# Design review: a minibinder against an AadA C-terminal domain-containing protein

The target is adenylyltransferase AadA C-terminal domain-containing protein.

Target sequence: MQTLQALITREAPGSPVGTYVTGSSCDGGLRPASDLDILLITRVSLQASERRILVDHLLGHSGRRATKQPGRPVELTSLVLGDVKPWRYPAMRDFLYGEWRRADYEAGHLPCREADPNLPVILTVAREHSSVLMGPPLAELTDLVPREHLTQSMFDVLPSLLDDLVGDERNVLLTLARILYTLRTGVIAPKDVAAADVRSTLAPAHAQLLDFAAQAYRGELHDDWTELGSEASAVASALTDRITALRPRRVEGAEH

Starting binder: SEEEAVEALRRRIMRRVSPSSSRAEVVRETLREVRKAFGVPLGSNEPMTFAMLFLAIRLYTLL

Predicted complex (target, then binder):
Amino acid sequence: MQTLQALITREAPGSPVGTYVTGSSCDGGLRPASDLDILLITRVSLQASERRILVDHLLGHSGRRATKQPGRPVELTSLVLGDVKPWRYPAMRDFLYGEWRRADYEAGHLPCREADPNLPVILTVAREHSSVLMGPPLAELTDLVPREHLTQSMFDVLPSLLDDLVGDERNVLLTLARILYTLRTGVIAPKDVAAADVRSTLAPAHAQLLDFAAQAYRGELHDDWTELGSEASAVASALTDRITALRPRRVEGAEH
Amino acid sequence: SEEEAVEALRRRIMRRVSPSSSRAEVVRETLREVRKAFGVPLGSNEPMTFAMLFLAIRLYTLL
Repeated sequence: MQTLQALITREAPGSPVGTYVTGSSCDGGLRPASDLDILLITRVSLQASERRILVDHLLGHSGRRATKQPGRPVELTSLVLGDVKPWRYPAMRDFLYGEWRRADYEAGHLPCREADPNLPVILTVAREHSSVLMGPPLAELTDLVPREHLTQSMFDVLPSLLDDLVGDERNVLLTLARILYTLRTGVIAPKDVAAADVRSTLAPAHAQLLDFAAQAYRGELHDDWTELGSEASAVASALTDRITALRPRRVEGAEH
Repeated sequence: SEEEAVEALRRRIMRRVSPSSSRAEVVRETLREVRKAFGVPLGSNEPMTFAMLFLAIRLYTLL
């Protein structure tokens, strides 16, 4: 009782107006290693002291990736209400905590406000598939992302997505497949559904590797990519070529 | 201790949820215990606090 009372006396950072559990973890039950994805909407941008408070708490309570220790890894994204209603592009992220950045936080780095090309897809999916921890439904706090900005964001993420390929092959290949699917159809589907559609346009060996990634995503096998690096690179290149072929005509030449 | 208090809340949540529970159900049961700990009625429009947010996150990561 007194211990819980000490927890209650702390103040909310940035005047939160909504908090949501997001991501695709709604498909079954709780899994010990599954991530917890949190979206926070605040009225105002976080102050540095509030960012420190968030980082320190999350460092203490977020589970580490690929460990035997109990606890889920946490990803927490914070957005400012005025950046998502009315909708603005580029999409601005006010704060990010993620376990892949743990070393940065331990070195004293505080997440700052910056553009994040992942946000248009994140928000589009979360408006349909989020659970409310606090506040109104997410759709009441955010405008729909216009199709043109969703499309542009998928091109804008390609460099960083490809930089992450080695060591994250399953996720990168499936994300590329979903980008291609979304550009072709205008619909965002689960990654394995998107992969099943786009594999039909690939060479047989590339399609087989994409199917391997989708099977691992569904939990049907344990994937090991250590001997598949060049194959994964070839599939990523094939998908990227198809994605870039759908890019609108460049306007830089028209300046003349 | 704070850890013992959190564990007691986690155990109450786990009695009402299972590995097959939906995310919405897990969120609902977690919120029930957080609101009870803070004396906040269900359906209240009271602002979320740091403490409520972090208790909810901390409980969820241990489920």

All structures and binding changes here are computed, not measured in the lab.

## Tyrosine in place of Phe54

In this model, tyrosine in place of the binder's Phe54 appears to worsen binding relative to the starting design, the first incumbent. From helix 3, phenylalanine rests against target Leu54 and His57, whereas tyrosine keeps only His57. The hydroxyl may suit this greasy spot poorly.

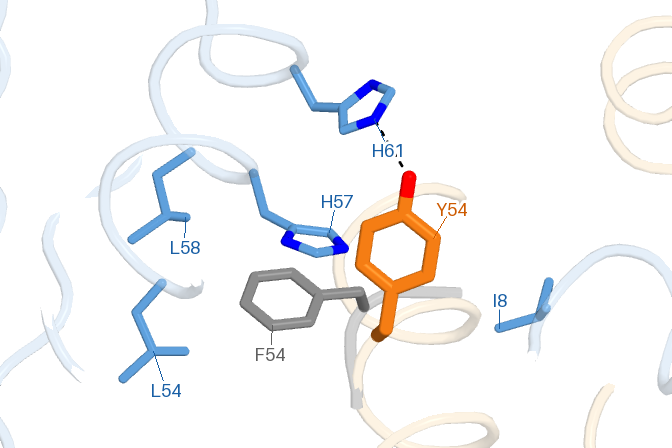
Phe54 (gray) and its tyrosine replacement (orange), with target Leu54 and His57 (blue). In every panel, a dashed line is a polar contact in that particular model; the description keeps to bonds found in a majority of the models.

## Lysine for Glu2, tryptophan for Arg23, leucine for Phe54

Engineered into the incumbent, these three mutations loosen predicted binding. Lys2 gives up helix 1 contacts with target Thr3 and Leu7. In helix 2, Trp23 trades hydrogen bonds to target Thr22, His129 and Ser131 for others to Ser25 and Gly29. Position 54 again loses target Leu54, though no single mutation can be blamed.

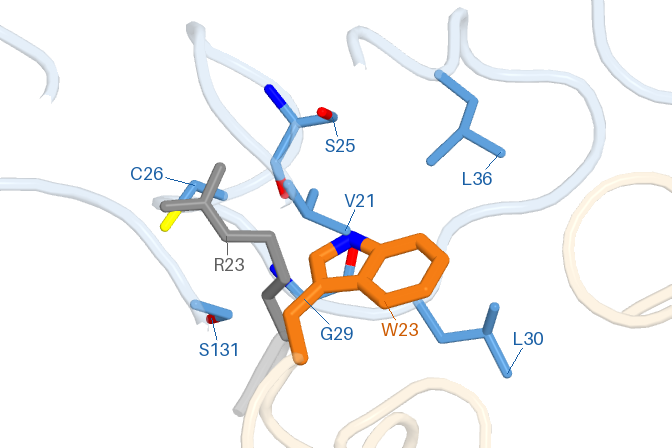
Tryptophan in place of Arg23, with target Ser25, Gly29 and Ser131.

## Threonine for Ser1, tyrosine for Leu53

Modelled with the target, this double mutant is seemingly a weaker binder. Residue 1 still only grazes target Thr3, while Tyr53 in helix 3 firms up a marginal contact with target Thr19. Binder Glu2 loses target Leu7, but the contacts offer no clear explanation.

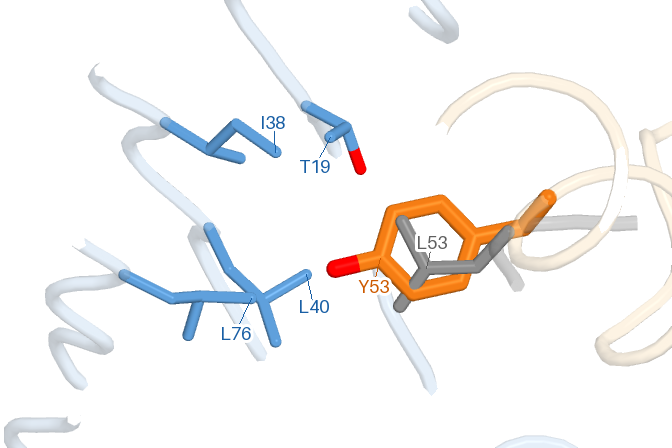
Tyrosine in place of Leu53, with target Thr19 and Leu40.

## Glutamate in place of Arg23

The predicted affinity conferred by glutamate in place of Arg23 trails the incumbent's. Glutamate keeps the hydrogen bond to target Ser131 but loses those to the target backbone. A carboxylate cannot donate hydrogen bonds, so it probably sits poorly near backbone carbonyls.

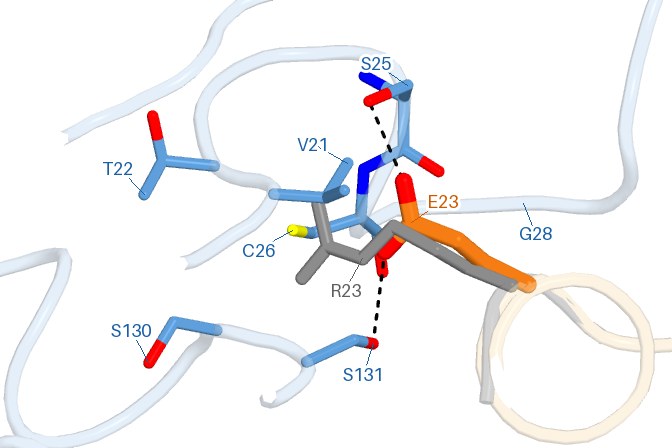
Glutamate in place of Arg23, with target Val21, Thr22 and Ser131.

## Threonine in place of Ser22

Calculations indicate that threonine in place of Ser22 is roughly neutral toward complex formation, and the incumbent stays. This loop residue brushes target Gly28 before and Gly29 after, suggesting a peripheral role.

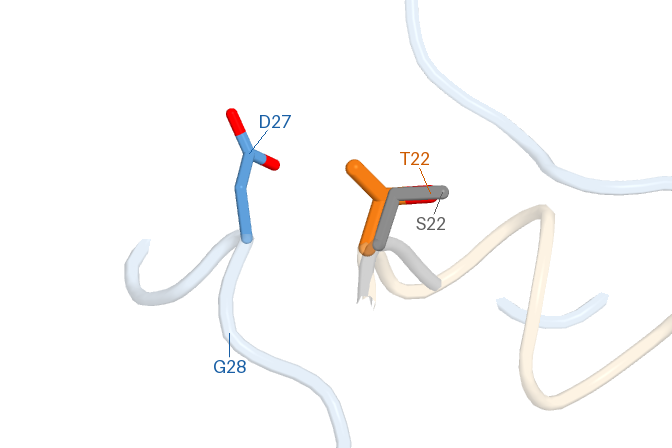
Threonine in place of Ser22, with target Asp27 and Gly28.

## Methionine for Phe50, valine for Tyr60, methionine for Leu63

What these three mutations produce is weaker predicted binding. In helix 3, Met50 exchanges target Ala12 for Pro16, while Val60 keeps target Leu36 but loses Leu30 and Arg72. Terminal residue 63 remains marginal. Either lost ring could matter, but their effects cannot be separated.

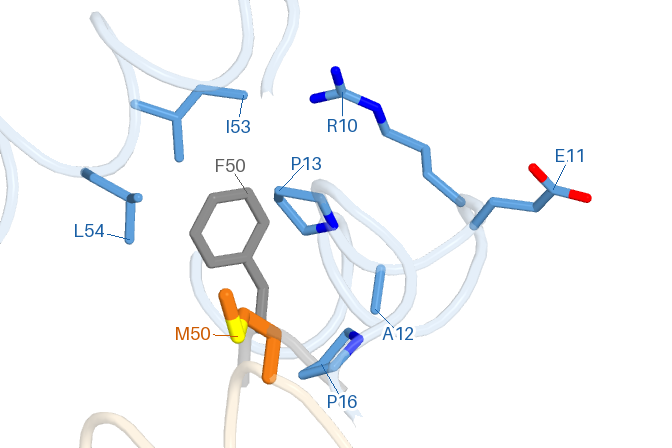
Methionine in place of Phe50, with target Ala12, Pro13 and Pro16.

## Aspartate in place of Ala51

In this model, aspartate in place of Ala51 appears to leave binding no better or worse, and it is not retained. This helix 3 position loses its contact with target Ile8, which suggests that the contact contributes little in this pose.

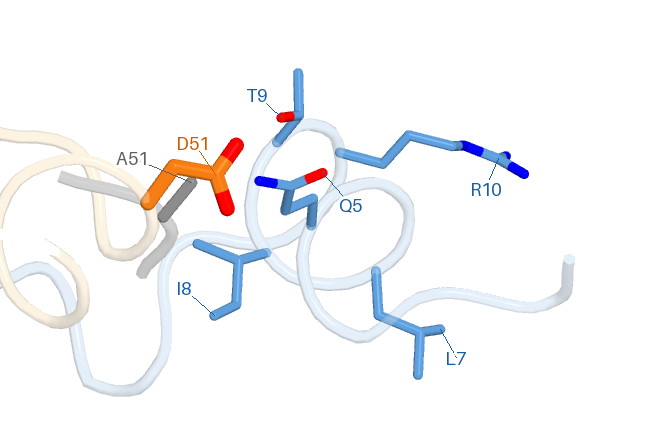
Aspartate in place of Ala51, with target Leu7 and Ile8.

## Tyrosine for Ser22, valine for Met48, leucine for Phe50

Built into the incumbent, these mutations loosen predicted binding sharply. Previously, loop residue Met48 lies against target Pro16, Thr19 and Met134, and binder Phe50 against target Ala12 and Pro13. Shrinking both may undermine that patch, but the mutant cannot be placed reliably enough to read its contacts.

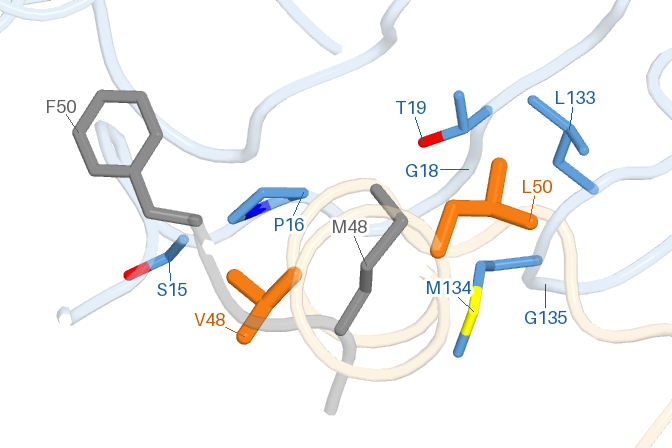
Leucine for Phe50 and valine for Met48, overlaid on the earlier pose, with target Pro16, Thr19 and Met134.

## Histidine for Arg23, tyrosine for Phe38

This helix 2 double mutant, modelled in complex, seemingly binds more weakly. Tyr38 preserves the contact with target Ile8. His23 bonds to target Ser25 and Gly28 but leaves Val21 and Ser131, making it the likelier, though unproven, cause.

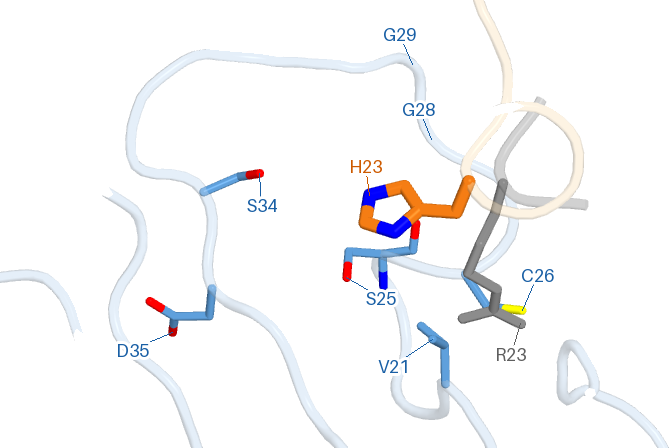
Histidine in place of Arg23, with target Ser25, Cys26 and Gly28.

## Leucine in place of Tyr60

The predicted affinity conferred by leucine in place of Tyr60 exceeds the incumbent's, and this mutant takes over. Tyrosine contacts target Leu30, Leu36 and Arg72; leucine keeps target Leu36 and reaches Leu133. A branched aliphatic side chain may fit this leucine-rich surface better, provided it is long enough: the earlier valine does not reach target Leu133.

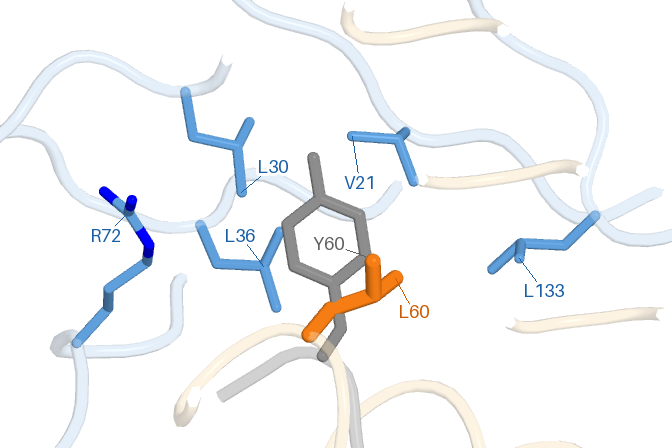
Leucine in place of Tyr60, with target Leu30, Leu36 and Leu133.

## Proline for Arg23, lysine for Val27, lysine for Arg58

Calculations indicate that these mutations disfavor complex formation relative to the Leu60 incumbent. The binder shifts, and Pro23 makes none of arginine's hydrogen bonds. Lys27 in helix 2 supplies some but loses target Leu133, while Lys58 in helix 3 keeps target His61. Removing a donor and charging a hydrophobic site may both cost.

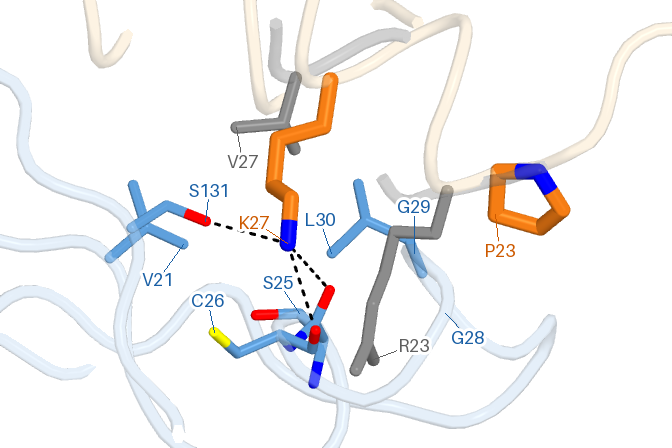
Proline for Arg23 and lysine for Val27, with the old binder overlaid on the new pose beside target Val21 and Ser131.

## Glutamine for Arg23, serine for Ala56

What this pair produces is tighter predicted binding, and both join the incumbent. Gln23 keeps the hydrogen bond to target Ser131 and bonds to the target backbone at Val21 instead of Thr22 and His129. Ser56 in helix 3, like alanine, only skims target Leu133. The binder also repositions, bringing its Phe50 against target Ile8, Glu11 and Glu50. That may contribute, but neither mutation earns sole credit.

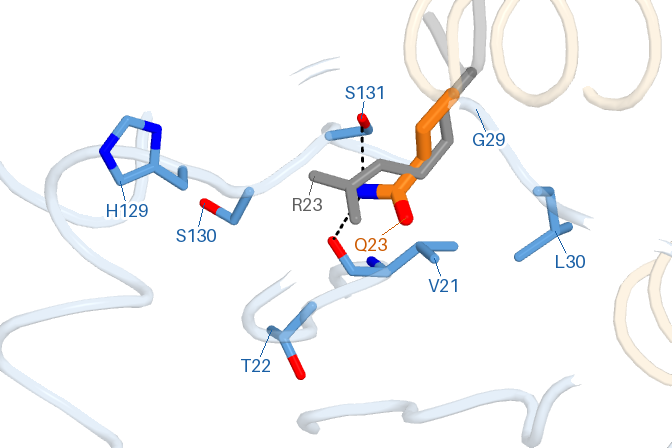
Glutamine in place of Arg23, with target Val21 and Ser131.

## Phenylalanine for Leu53, histidine for Arg58

In this model, these two mutations appear to worsen binding. Phe53 makes fuller contact than leucine, meeting target Thr19, Leu54 and Leu76. His58 hydrogen-bonds to target His61 but leaves His57. Binder Phe50 loses target Ile8 and its backbone bond to Glu11, so the local gains may come at its expense.

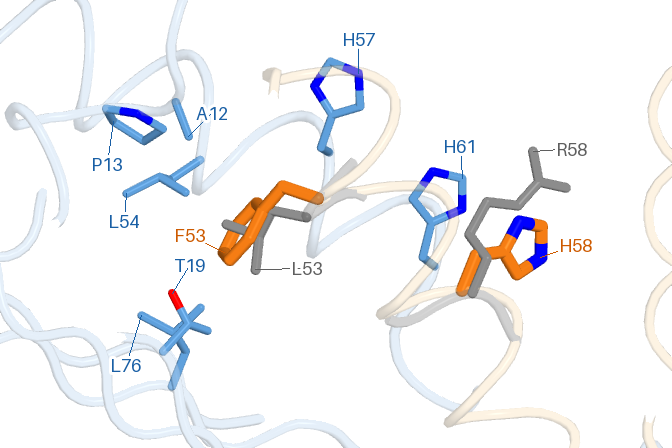
Phenylalanine for Leu53 and histidine for Arg58, with target Thr19, Leu54 and His61.

## Glycine for Ser21, valine for Ala24, isoleucine for Arg58

Engineered into the incumbent, these mutations greatly loosen predicted binding. Positions 21 and 24 hardly engage the target before or after, while Ile58 loses target His57. Binder Gln23 and Ala51 lose hydrogen bonds to the target backbone, suggesting a wider disturbance with no identifiable single cause.

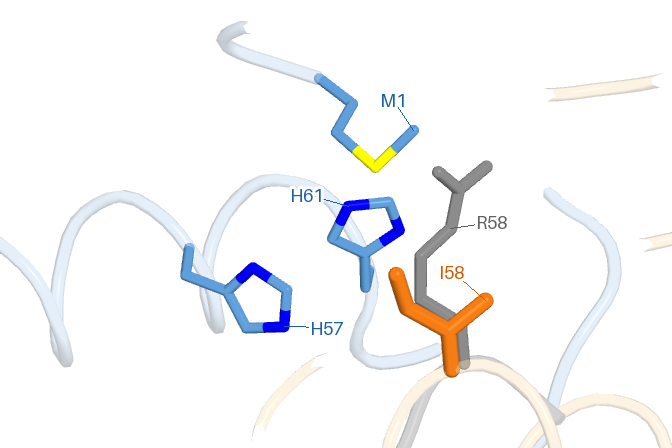
Isoleucine in place of Arg58, with target His57 and His61.

## Leucine for Met48, valine for Ser56, glutamate for Arg58

Modelled with the target, this triple mutant is seemingly a stronger binder, and it becomes the incumbent. Val56 settles against target Leu133, plausibly a better hydrophobic match than serine. Glu58 keeps target His57 and His61 despite the charge reversal. Leu48 engages less than methionine, but its neighbors Pro47 and Thr49 gain target Met134 and Thr9, respectively. Credit belongs to the set.

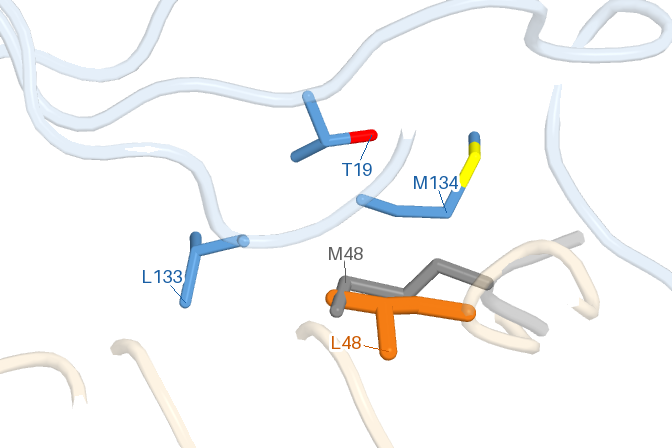
Leucine in place of Met48, with target Thr19, Leu133 and Met134.

## Tryptophan for both Phe54 and Leu63

The predicted affinity conferred by the two tryptophans falls far below the incumbent's. Trp54 loses target Ile8, Ile53 and Leu54, keeping His57 and gaining Leu58, while Trp63 stays peripheral. The binder shifts and sheds loop contacts, perhaps because the ring at 54 is too large.

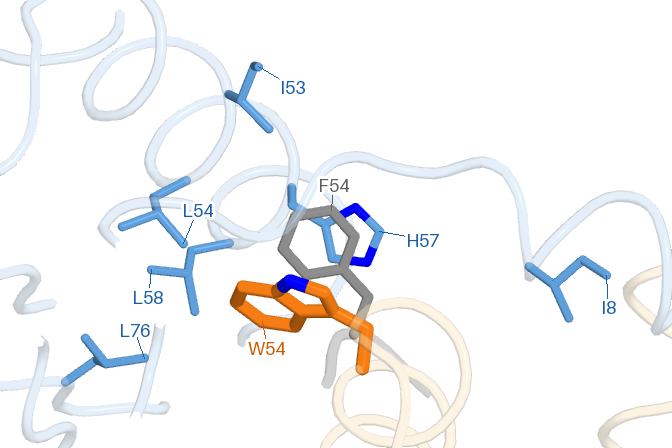
Tryptophan in place of Phe54, with target Ile8, Leu54 and His57.

## Threonine in place of Ser21

Calculations indicate that threonine in place of Ser21 is about neutral, so serine stays. Both make the same backbone-to-backbone hydrogen bond with target Gly29, which probably explains why the added methyl matters little in this loop.

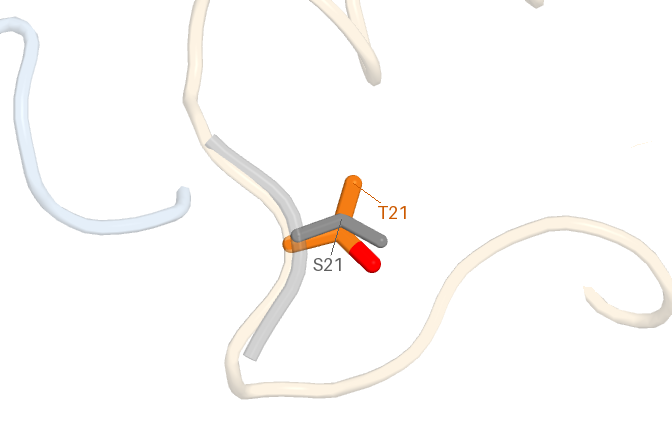
Threonine in place of Ser21, with no target residue near enough to draw.

## Arginine for Gln23, alanine for Phe50, serine for Thr61

What these mutations produce is weaker predicted binding. Arg23 adds hydrogen bonds to the target backbone, but Ala50 abandons phenylalanine's broad patch, including target Ile8, Pro13, Ile53 and Leu54. Ser61 keeps the backbone bond to target Arg72 without threonine's packing. The missing ring is a plausible cause, though not an isolated one.

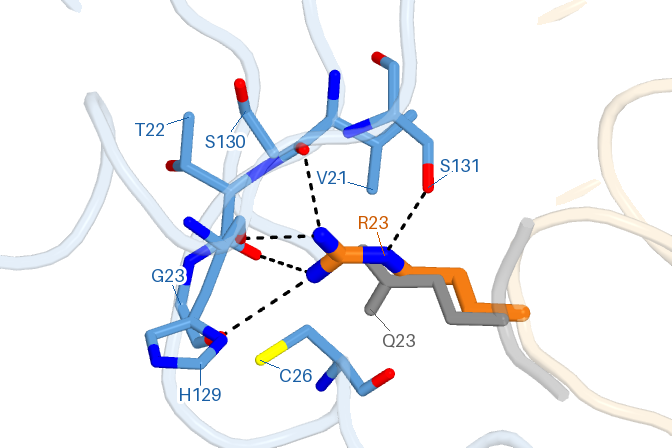
Arginine in place of Gln23, with target Val21, Thr22 and His129.

## The resulting design and what the predictions favor

The best design carries glutamine in place of Arg23, leucine in place of Met48, valine in place of Ala56, glutamate in place of Arg58 and leucine in place of Tyr60. It is predicted to bind far better than the start, through a confidently modelled interface.

Final binder: SEEEAVEALRRRIMRRVSPSSSQAEVVRETLREVRKAFGVPLGSNEPLTFAMLFLVIELLTLL

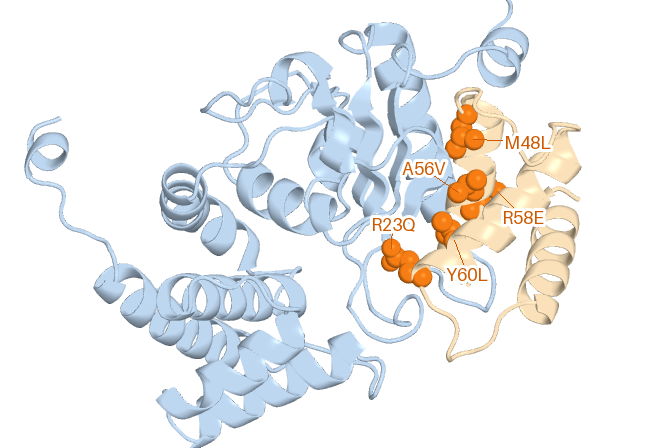
The final complex, with the target pale blue, the binder pale orange and changed side chains as orange spheres.

The predictions favor a hydrophobic helix 3, with binder Phe50 and Phe54 against target Ile8, Ile53 and Leu54. Every mutant replacing either fares worse, although only tyrosine at 54 is tested alone. Binder Val27, Leu31 and Val56 cover target Leu133. Leucine at 60, against target Leu36, is the only individually demonstrated gain in the model.

Among polar contacts, the predictions favor a donor at binder position 23 that reaches both target Ser131 and the backbone around Val21, as glutamine does. Position 58 seems to suit a long polar side chain spanning target His57 and His61. Backbone hydrogen bonds from binder positions 21, 50, 51, 60 and 61 complete the interface.

They argue against glutamate at 23 and tyrosine at 54 and, less certainly because the mutations come in groups, against a smaller residue at 50, aromatics at 53 and tryptophan at 54.